# Nanobody variants against UPF0102 protein SPICUR_07695

The target is UPF0102 protein SPICUR_07695, from Gammaproteobacteria.

Target sequence: MNETPRARGAAAEDHALHYLQREGLRLKTRNFRIRRGEIDLIMEDNGEIVFVEVRARQSSRFGDGIDSITVAKRRRLIAAARAWLQRQRDEPMTRFDVIAVEPNTHQVEWIRDAFHADD

Starting nanobody, numbered sequentially along the chain: QVQLVQSGGGLVQAGGSLRLSCAASVRISSLFAMGWYRQAPGKQRELVADISSYGYTIYADSGKGRFTISRDNAKNTVYLQMNRLKPEDTAVYYCHAQLDFSPDNTAWGQGTQVTVSS

Co-folded model of the target and the binder:
């Protein structure tokens, strides 16, 4: 692997965006950041706002990095999502999704409703 | 603007192979993604395969395992290798480019007929 970690992260985010666009979602914002959190992609799916975390999947490991998101990471995502929503004129339905990208095969695992803000 | 010129296609017997080519008028490394759609008579145009500027690929289920998308940056060309062709693969195949992050900023090739006889 000759890519830098930053270039690999950008590649995975672009792939996730491309994948979600093929599934019919529309990009609203990418790389939204506040002091206490960040969201990789903010998409719209039939009027629902989808806050997306993009992660690299480790192909031989089950469960640790992909099937769960730490409490700290969820808090950062929720904080950023609330900040983004405060900028909006309406109160849309929302959800949090995770996209895991396998860097060798490019396969996508899309976990819809991966967690809720009140968890 | 961005022009996409296709070559390849034609008539082939079921089980055969074809390679489609699409040459771009700009450096393909600067485009967000390139790929192939197809449209059979009476059907909507559907994705076949895409490849991103980073080399990541997306395949539709209909051709997964039989079709391979690749690119050659030096020739500004994207290829679709189609193996084990079936009559259901009969369609007009269109090269497609997404120029940036916007899915509406696109270019299309002229289309080429692929006909698979039984």
């Amino acid at each position: 692997m000759n890519e830098t970690p930053r270039a690999r992260g950008a590649a995975a985010e672009d792939h996730a965006l491309h994948y979600l666009q093929r599934e019919g979602l529309r990009l609203k914002t990418r790389n939204f950041r506040i002091r206490r959190g960040e969201i990789d992609l903010i998409m719209e799916d039939n009027g629902e706002i989808v806050f997306v975390e993009v992660r690299a999947r480790q192909s031989s490991r089950f469960g640790d990095g992909i099937d769960s998101i730490t409490v700290a990471k969820r808090r950062r995502l929720i904080a950023a999502a609330r900040a983004w929503l405060q900028r909006q004129r309406d109160e849309p339905m929302t959800r949090f999704d995770v996209i895991a990208v396998e860097p060798n095969t490019h396969q996508v695992e899309w976990i819809r409703d991966a967690f809720h803000a009140d968890d | 603007q961005v022009q996409l010129v296709q070559s390849g296609g034609g008539l082939v017997q079921a089980g055969g192979s074809l390679r489609l080519s699409c040459a771009a008028s700009v450096r393909i490394s600067s485009l967000f993604a390139m790929g192939w759609y197809r449209q059979a008579p009476g059907k909507q145009r559907e994705l076949v395969a895409d490849i991103s500027s980073y080399g990541y690929t997306i395949y539709a289920d209909s051709g997964k395992g039989r079709f391979t998308i690749s690119r050659d940056n030096a020739k500004n060309t994207v290829y679709l290798q189609m193996n084990r062709l079936k009559p259901e693969d009969t369609a007009v195949y269109y090269c497609h480019a997404q120029l940036d992050f916007s899915p509406d900023n696109t270019a299309w090739g002229q289309g080429t007929q692929v006909t698979v006889s039984s």

All structures and binding effects here are computed predictions, untested by experiment.

## F32→I and F101→I

Binder F32, in CDR1, rests on target helix residues D14, L17 and H18. Binder F101, in CDR3, touches target L17 and R30, and its backbone hydrogen-bonds to Q21. Together, the mutations reduce predicted binding. No reliable pose emerges. Isoleucine may cover the helix less well than a ring, but neither mutation is isolated.

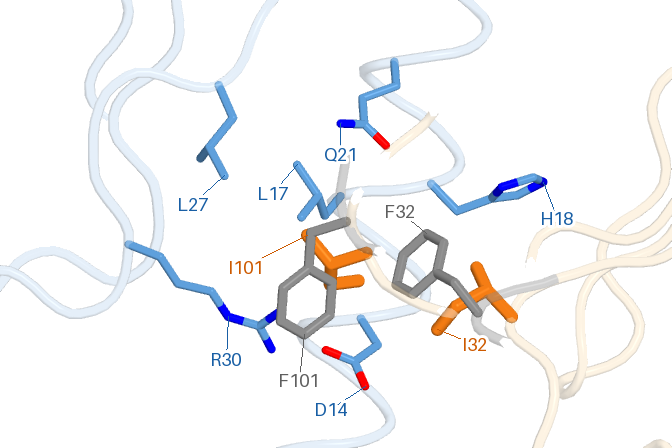
F32→I and F101→I near target D14, L17, H18 and R30, with old side chains gray, new ones orange and target residues blue. Here and below, any dashes link polar atoms that lie close in one sampled model; some don't hold up in repeat predictions, and the text doesn't count them.

## Y56→F and Q98→P

Binder Y56, in CDR2, lies against target A11, H15, V101 and H106, while Q98, in CDR3, hydrogen-bonds to target Q21. Calculations indicate that the pair disfavors complex formation. The pose is uncertain. Proline cannot make glutamine's side-chain bond and restricts the backbone, though the lost tyrosine hydroxyl could also matter.

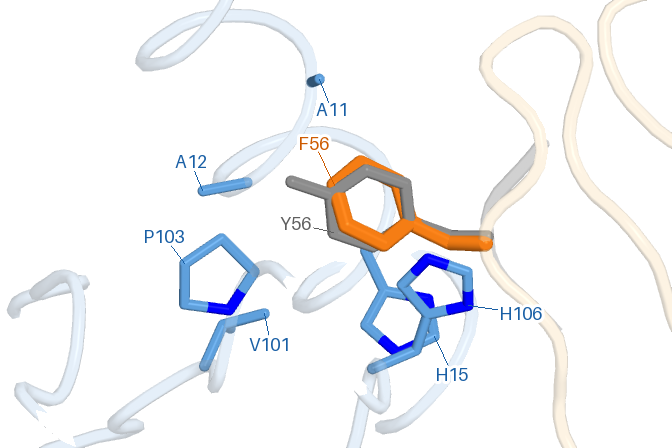
Y56→F overlaid on the parent's pose, near target A11, H15, V101 and H106.

## G55→D and Y56→F

Binder G55, in CDR2, only grazes target H106, beside the more engaged Y56. Modeled binding holds steady, and the parent stays. D55 remains peripheral, and F56 keeps target H15 and H106. The hydrogen bonds from binder Y37 to target R22 and from the binder T57 side chain to target H106 disappear. The tyrosine hydroxyl seems dispensable here.

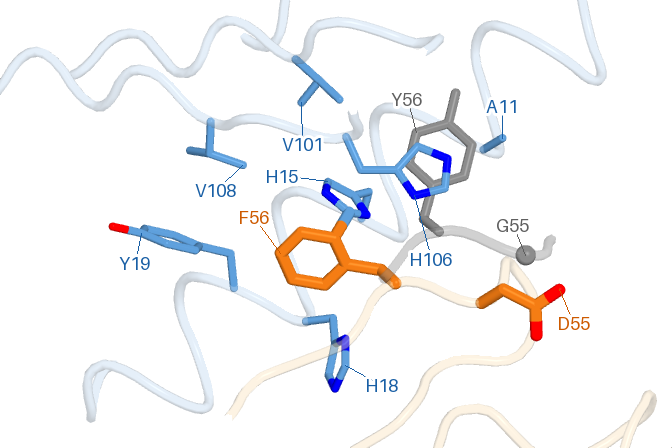
G55→D and Y56→F near target A11, H15, V101 and H106.

## Y56→H

Binder Y56 spans the target's helix, at A11 and H15, and its strand residues V101 and H106. The predicted effect of histidine is weaker binding. The variant has no dependable pose. Since phenylalanine can be tolerated, the site probably prefers a larger, less polar ring than imidazole.

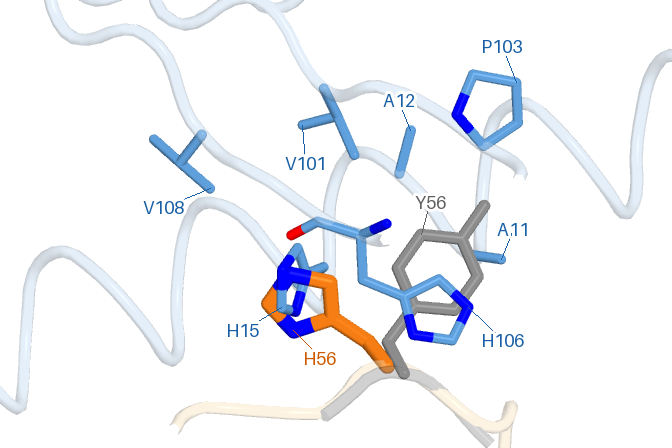
Y56→H superimposed on the parent's pose, near target A11, H15, V101 and H106.

## A33→K

Binder A33, in CDR1, sets its methyl group against target H18. Calculations indicate that lysine disfavors the complex. Its placement is unresolved, but a long, positive side chain may crowd H18 and be repelled by nearby target R22.

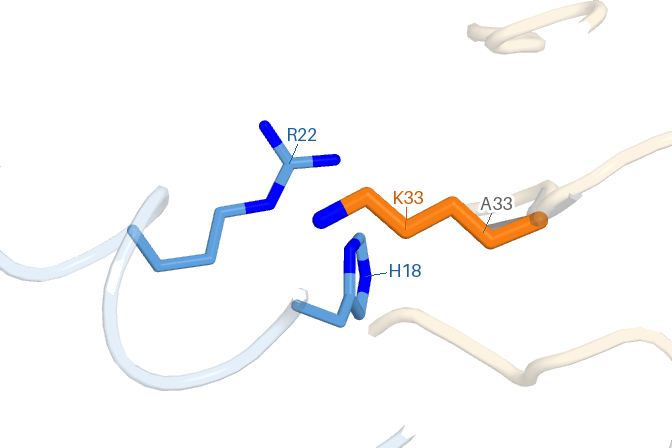
A33→K laid onto the parent's pose, beside target H18 and R22.

## F101→P

Binder F101 touches target L17 and R30 and bonds to Q21 through its backbone. With proline, binding is about level in the model, so the parent is retained. P101 loses target R30 but keeps L17 and the backbone bond. An aromatic ring is evidently not required for those contacts.

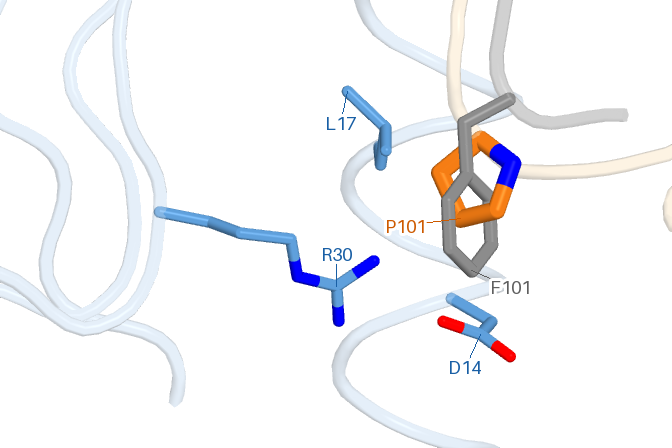
F101→P near target D14, L17 and R30.

## G55→Y

Binder G55 has only a marginal contact with target H106. The predicted effect of tyrosine is neutral, and the parent is unchanged. The pose is too uncertain to assign new contacts. As with aspartate, the tolerance may reflect a position at the edge of the interface.

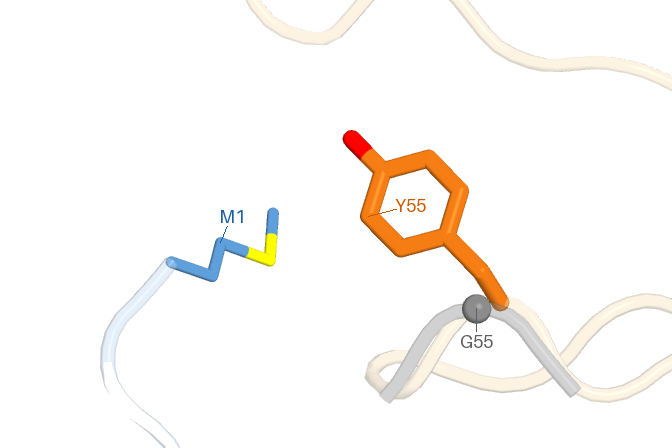
G55→Y shown with target M1.

## G55→L and T57→N

Binder G55 skims target H106, whereas its CDR2 neighbor T57 hydrogen-bonds to H106 through backbone and side chain. Calculations indicate that these mutations disfavor association. No trustworthy pose results. Position 55 has accepted other side chains, so suspicion falls on the loss of threonine, without proof.

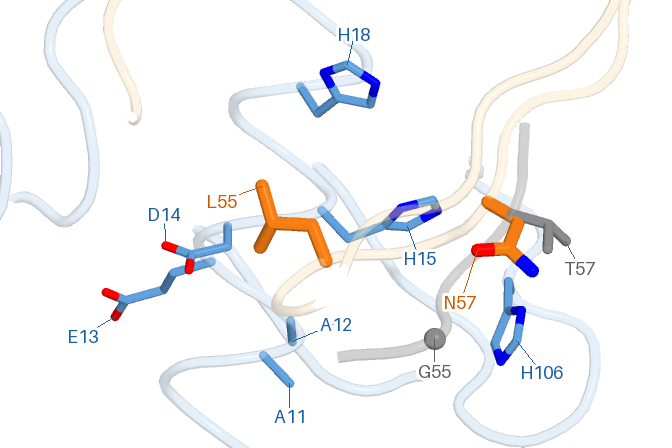
G55→L and T57→N overlaid on the parent's pose, near target D14, H15, H18 and H106.

## Y56→Q and F101→E

Binder Y56 covers target A11, H15, V101 and H106, and binder F101 meets L17, R30 and Q21. Modeled binding drops. The complex is poorly defined. Glutamine removes a flat packing surface, and glutamate may bring negative charge near target D14. Either could be responsible.

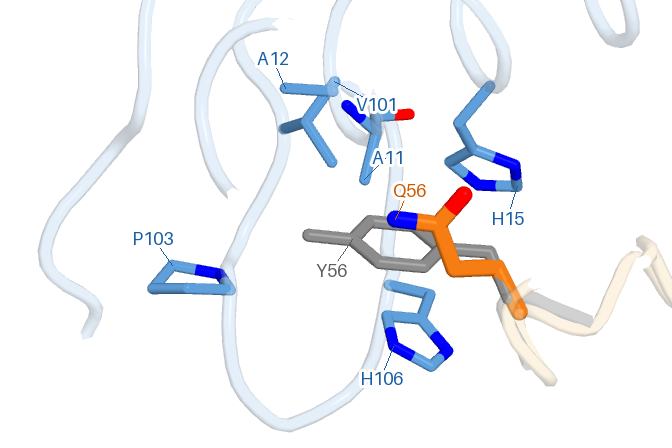
Y56→Q near target A11, H15, V101 and H106.

## Y56→F and F101→Y

These mutations remove a hydroxyl from the binder ring beside target H15 and H106 and add one to the ring beside L17 and R30. The predicted effect is neutral, leaving the parent in place. F56 touches target A11, H15 and H106. Y101 meets target L27 and R30, giving up L17 and the Q21 bond. Keeping both rings probably preserves enough packing.

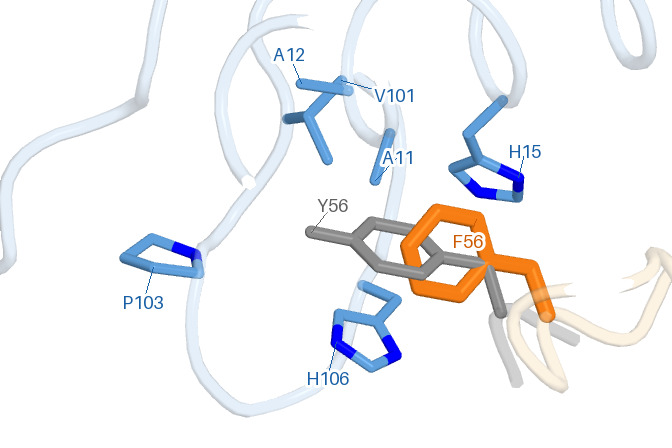
Y56→F beside target A11, H15, V101 and H106.

## F32→L and G55→R

Binder F32 lies across target D14, L17 and H18, while G55 hardly reaches H106. Calculations indicate that the pair works against complex formation. There is no credible pose. Both aliphatic replacements of F32 accompany predicted losses, suggesting that its ring matters, although each comes with another mutation.

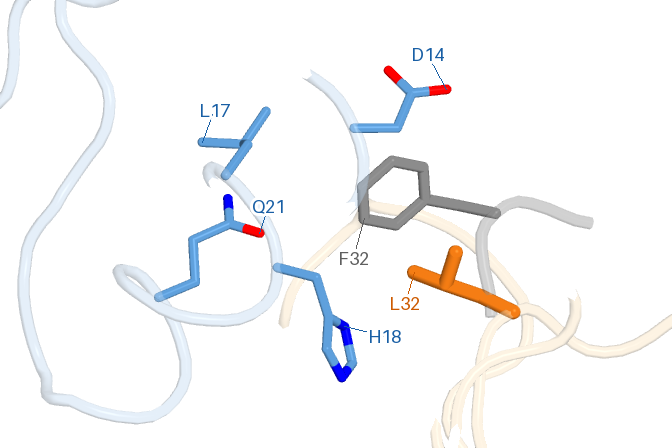
F32→L near target D14, L17, H18 and Q21.

## Y54→R and H96→Q

Binder Y54, in CDR2, rests on target A10, A11 and D14. Binder H96, in CDR3, brushes target R22. Binding falls in the model, and the pose is uncertain. Arginine could pair with D14 but may suit the alanine surface less well than a ring. A contribution from H96→Q cannot be excluded.

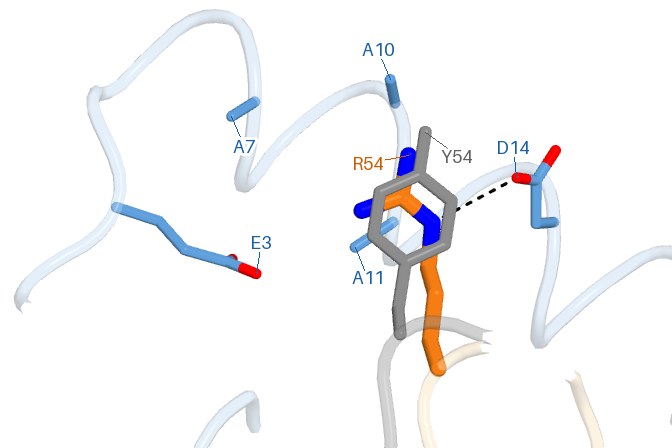
Y54→R near target A7, A10, A11 and D14.

## P103→I

Binder P103, in CDR3, leans on target Q21. The predicted effect of isoleucine is a large improvement, and this variant becomes the parent.

I103 still touches Q21. Binder Q98 gains a hydrogen bond to target R22, while binder S52 and I58 pick up target H18 and R22, respectively. Binder A33 loses target H18, Y54 loses A10, and Y37 loses its bond to R22. Removing proline may let CDR3 settle more favorably, but these exchanges do not clearly explain so large a gain.

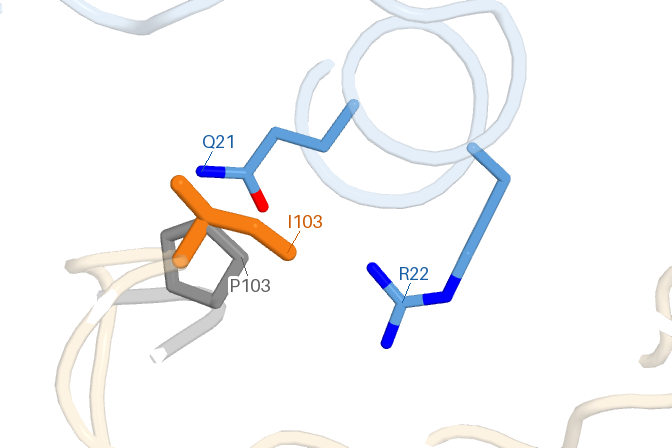
P103→I beside target Q21 and R22.

## S52→R

In the new parent, binder S52, in CDR2, sits against target H18. Calculations indicate that arginine strongly disfavors the complex. No reliable pose is found. As at binder position 33, a long cationic side chain may not fit beside H18.

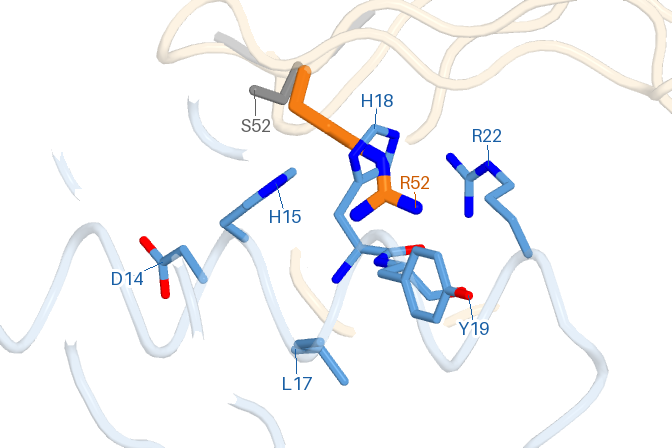
S52→R superimposed on the parent's pose, near target D14, H15, H18 and R22.

## Y56→F and Q98→T

Binder Y56 now touches target H15 and H106, and Q98 hydrogen-bonds to target Q21 and R22. Modeled binding drops sharply. The pose is unresolved. Y56→F was tolerated in some earlier combinations, so the likelier cause is threonine being too short to replace glutamine's bonds, though Q98→T is not isolated.

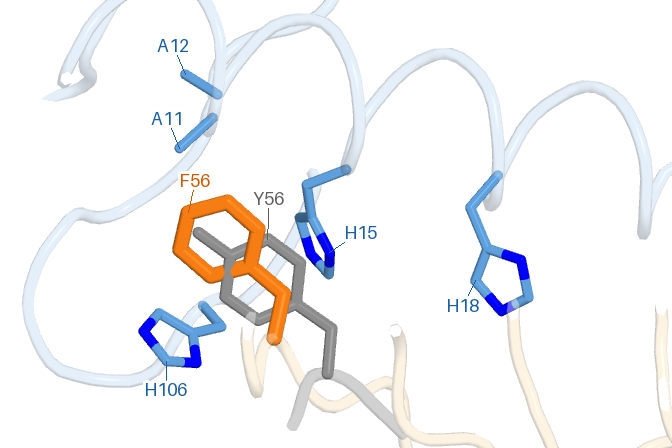
Y56→F near target A11, H15, H18 and H106.

## D50→E and F101→R

Binder D50, in CDR2, packs against and hydrogen-bonds to target H18 and forms a salt bridge with R22. Binder F101 now touches target D14, L17 and R30, with its backbone bonded to Q21. The pair improves predicted binding, and both mutations carry forward.

E50 preserves the aspartate's interactions. R101 keeps L17, R30 and Q21 and forms a salt bridge with target D14, at the price of lying near the like-charged R30. Binder A33 regains target H18 and Y37 its bond to R22, while the recently gained S52 and I58 contacts lapse. The new salt bridge is a plausible benefit, but the longer acid may also contribute.

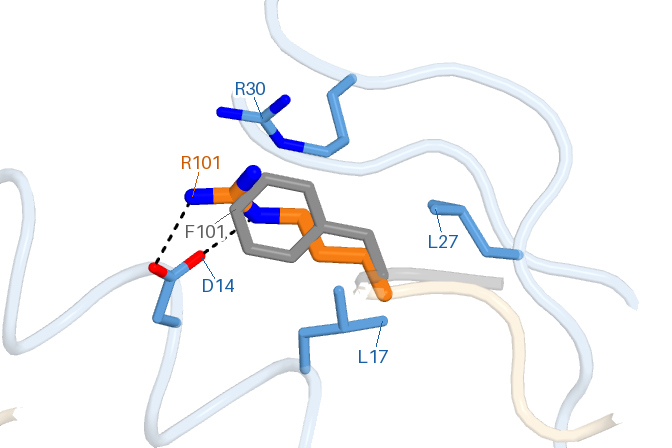
F101→R near target D14, L17, L27 and R30.

## S52→N and Y54→W

Binder S52 has no persistent target contact in this parent, and Y54 touches target A11 and D14. Calculations indicate that the pair favors complex formation, making this the new parent.

W54 extends over target A7, A10, A11 and D14 and hydrogen-bonds to D14. N52 only brushes target D14, H15 and H18. The broad indole likely suits the flat, alanine-rich helix face while offering the acid a donor, although the mutations are not separated.

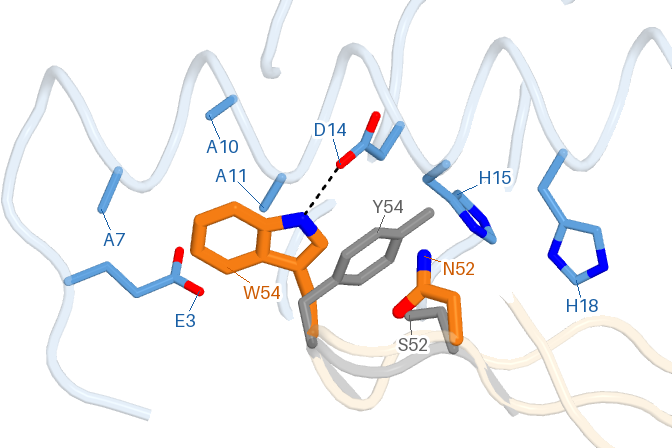
S52→N and Y54→W along target A7, A10, A11, D14, H15 and H18.

## A33→L and R101→G

Binder A33 touches target H18. Binder R101 pairs with target D14, lies against L17 and R30, and bonds to Q21. Binding falls steeply in the model.

The pose shifts. L33 still meets H18, but G101 retains only the backbone bond to Q21. Binder N52 gains hydrogen bonds to target H15 and H18, while binder Y37 and L47 lose target R22 and E50 stops packing against H18. Leucine may push the helix away, and glycine gives up packing and charge pairing. Their shares are unknown.

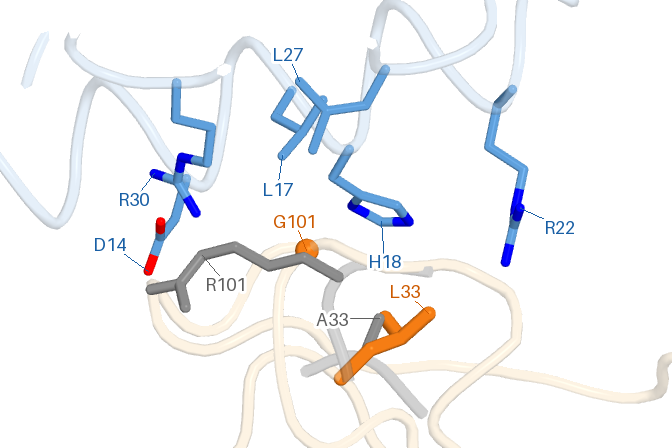
A33→L and R101→G near target D14, L17, H18, R22 and R30.

## D104→G

Binder D104, in CDR3, forms a salt bridge with target strand residue R26. The predicted effect of glycine is a large reduction in binding. No dependable pose remains. Removing the carboxylate eliminates that charge pair, and glycine may also loosen the loop.

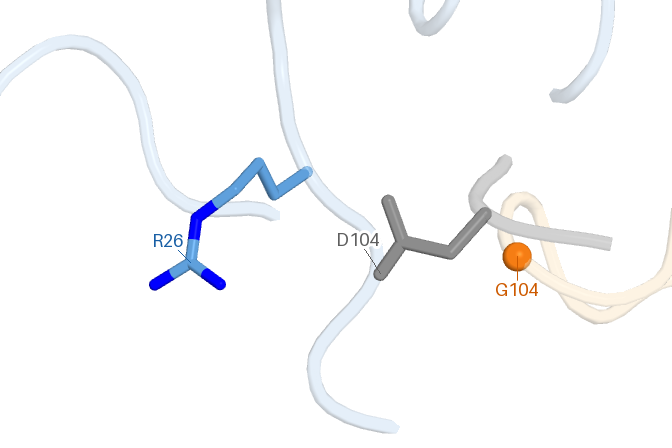
D104→G beside target R26.

## The best design and what the target favors

The best design is the parent formed by S52→N and Y54→W, which also carries P103→I, D50→E and F101→R. It is predicted to bind far better than the starting nanobody, with a confidently modeled interface.

Final sequence: QVQLVQSGGGLVQAGGSLRLSCAASVRISSLFAMGWYRQAPGKQRELVAEINSWGYTIYADSGKGRFTISRDNAKNTVYLQMNRLKPEDTAVYYCHAQLDRSIDNTAWGQGTQVTVSS

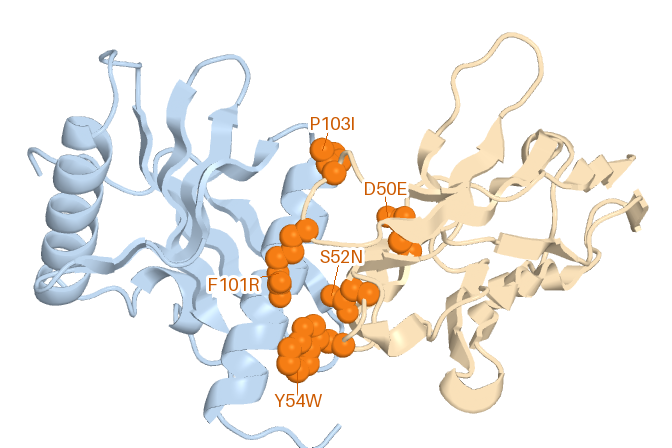
The whole final complex, with the target pale blue, the binder pale orange and side chains that differ from the start as orange spheres.

The predictions favor broad rings along the target helix. Binder W54 covers the target's alanine patch from A7 to A11, F32 covers D14, L17 and H18, and Y56 bridges H15 to V101 and H106. Phenylalanine can serve at binder position 56, whereas histidine is disfavored. Binder T57 bonds to target H106, and I58 lies against H15, H18 and Y19.

The models also favor complementary charges: an acid at binder position 50 for target R22, aspartate at 104 for R26, and arginine at 101 for D14, although position 101 tolerates some uncharged residues. Target Q21 and R22 suit a long hydrogen-bonding side chain such as binder Q98, with framework Y37 and L47 also supporting R22. Isoleucine in place of proline at binder position 103, beside Q21, gives the clearest predicted gain from a single mutation.

The predictions argue against long positive side chains at binder positions 33 and 52, next to target H18, and against removing D104. On evidence from paired mutations only, they also discourage replacing F32, T57 or Q98, or stripping position 101 to glycine.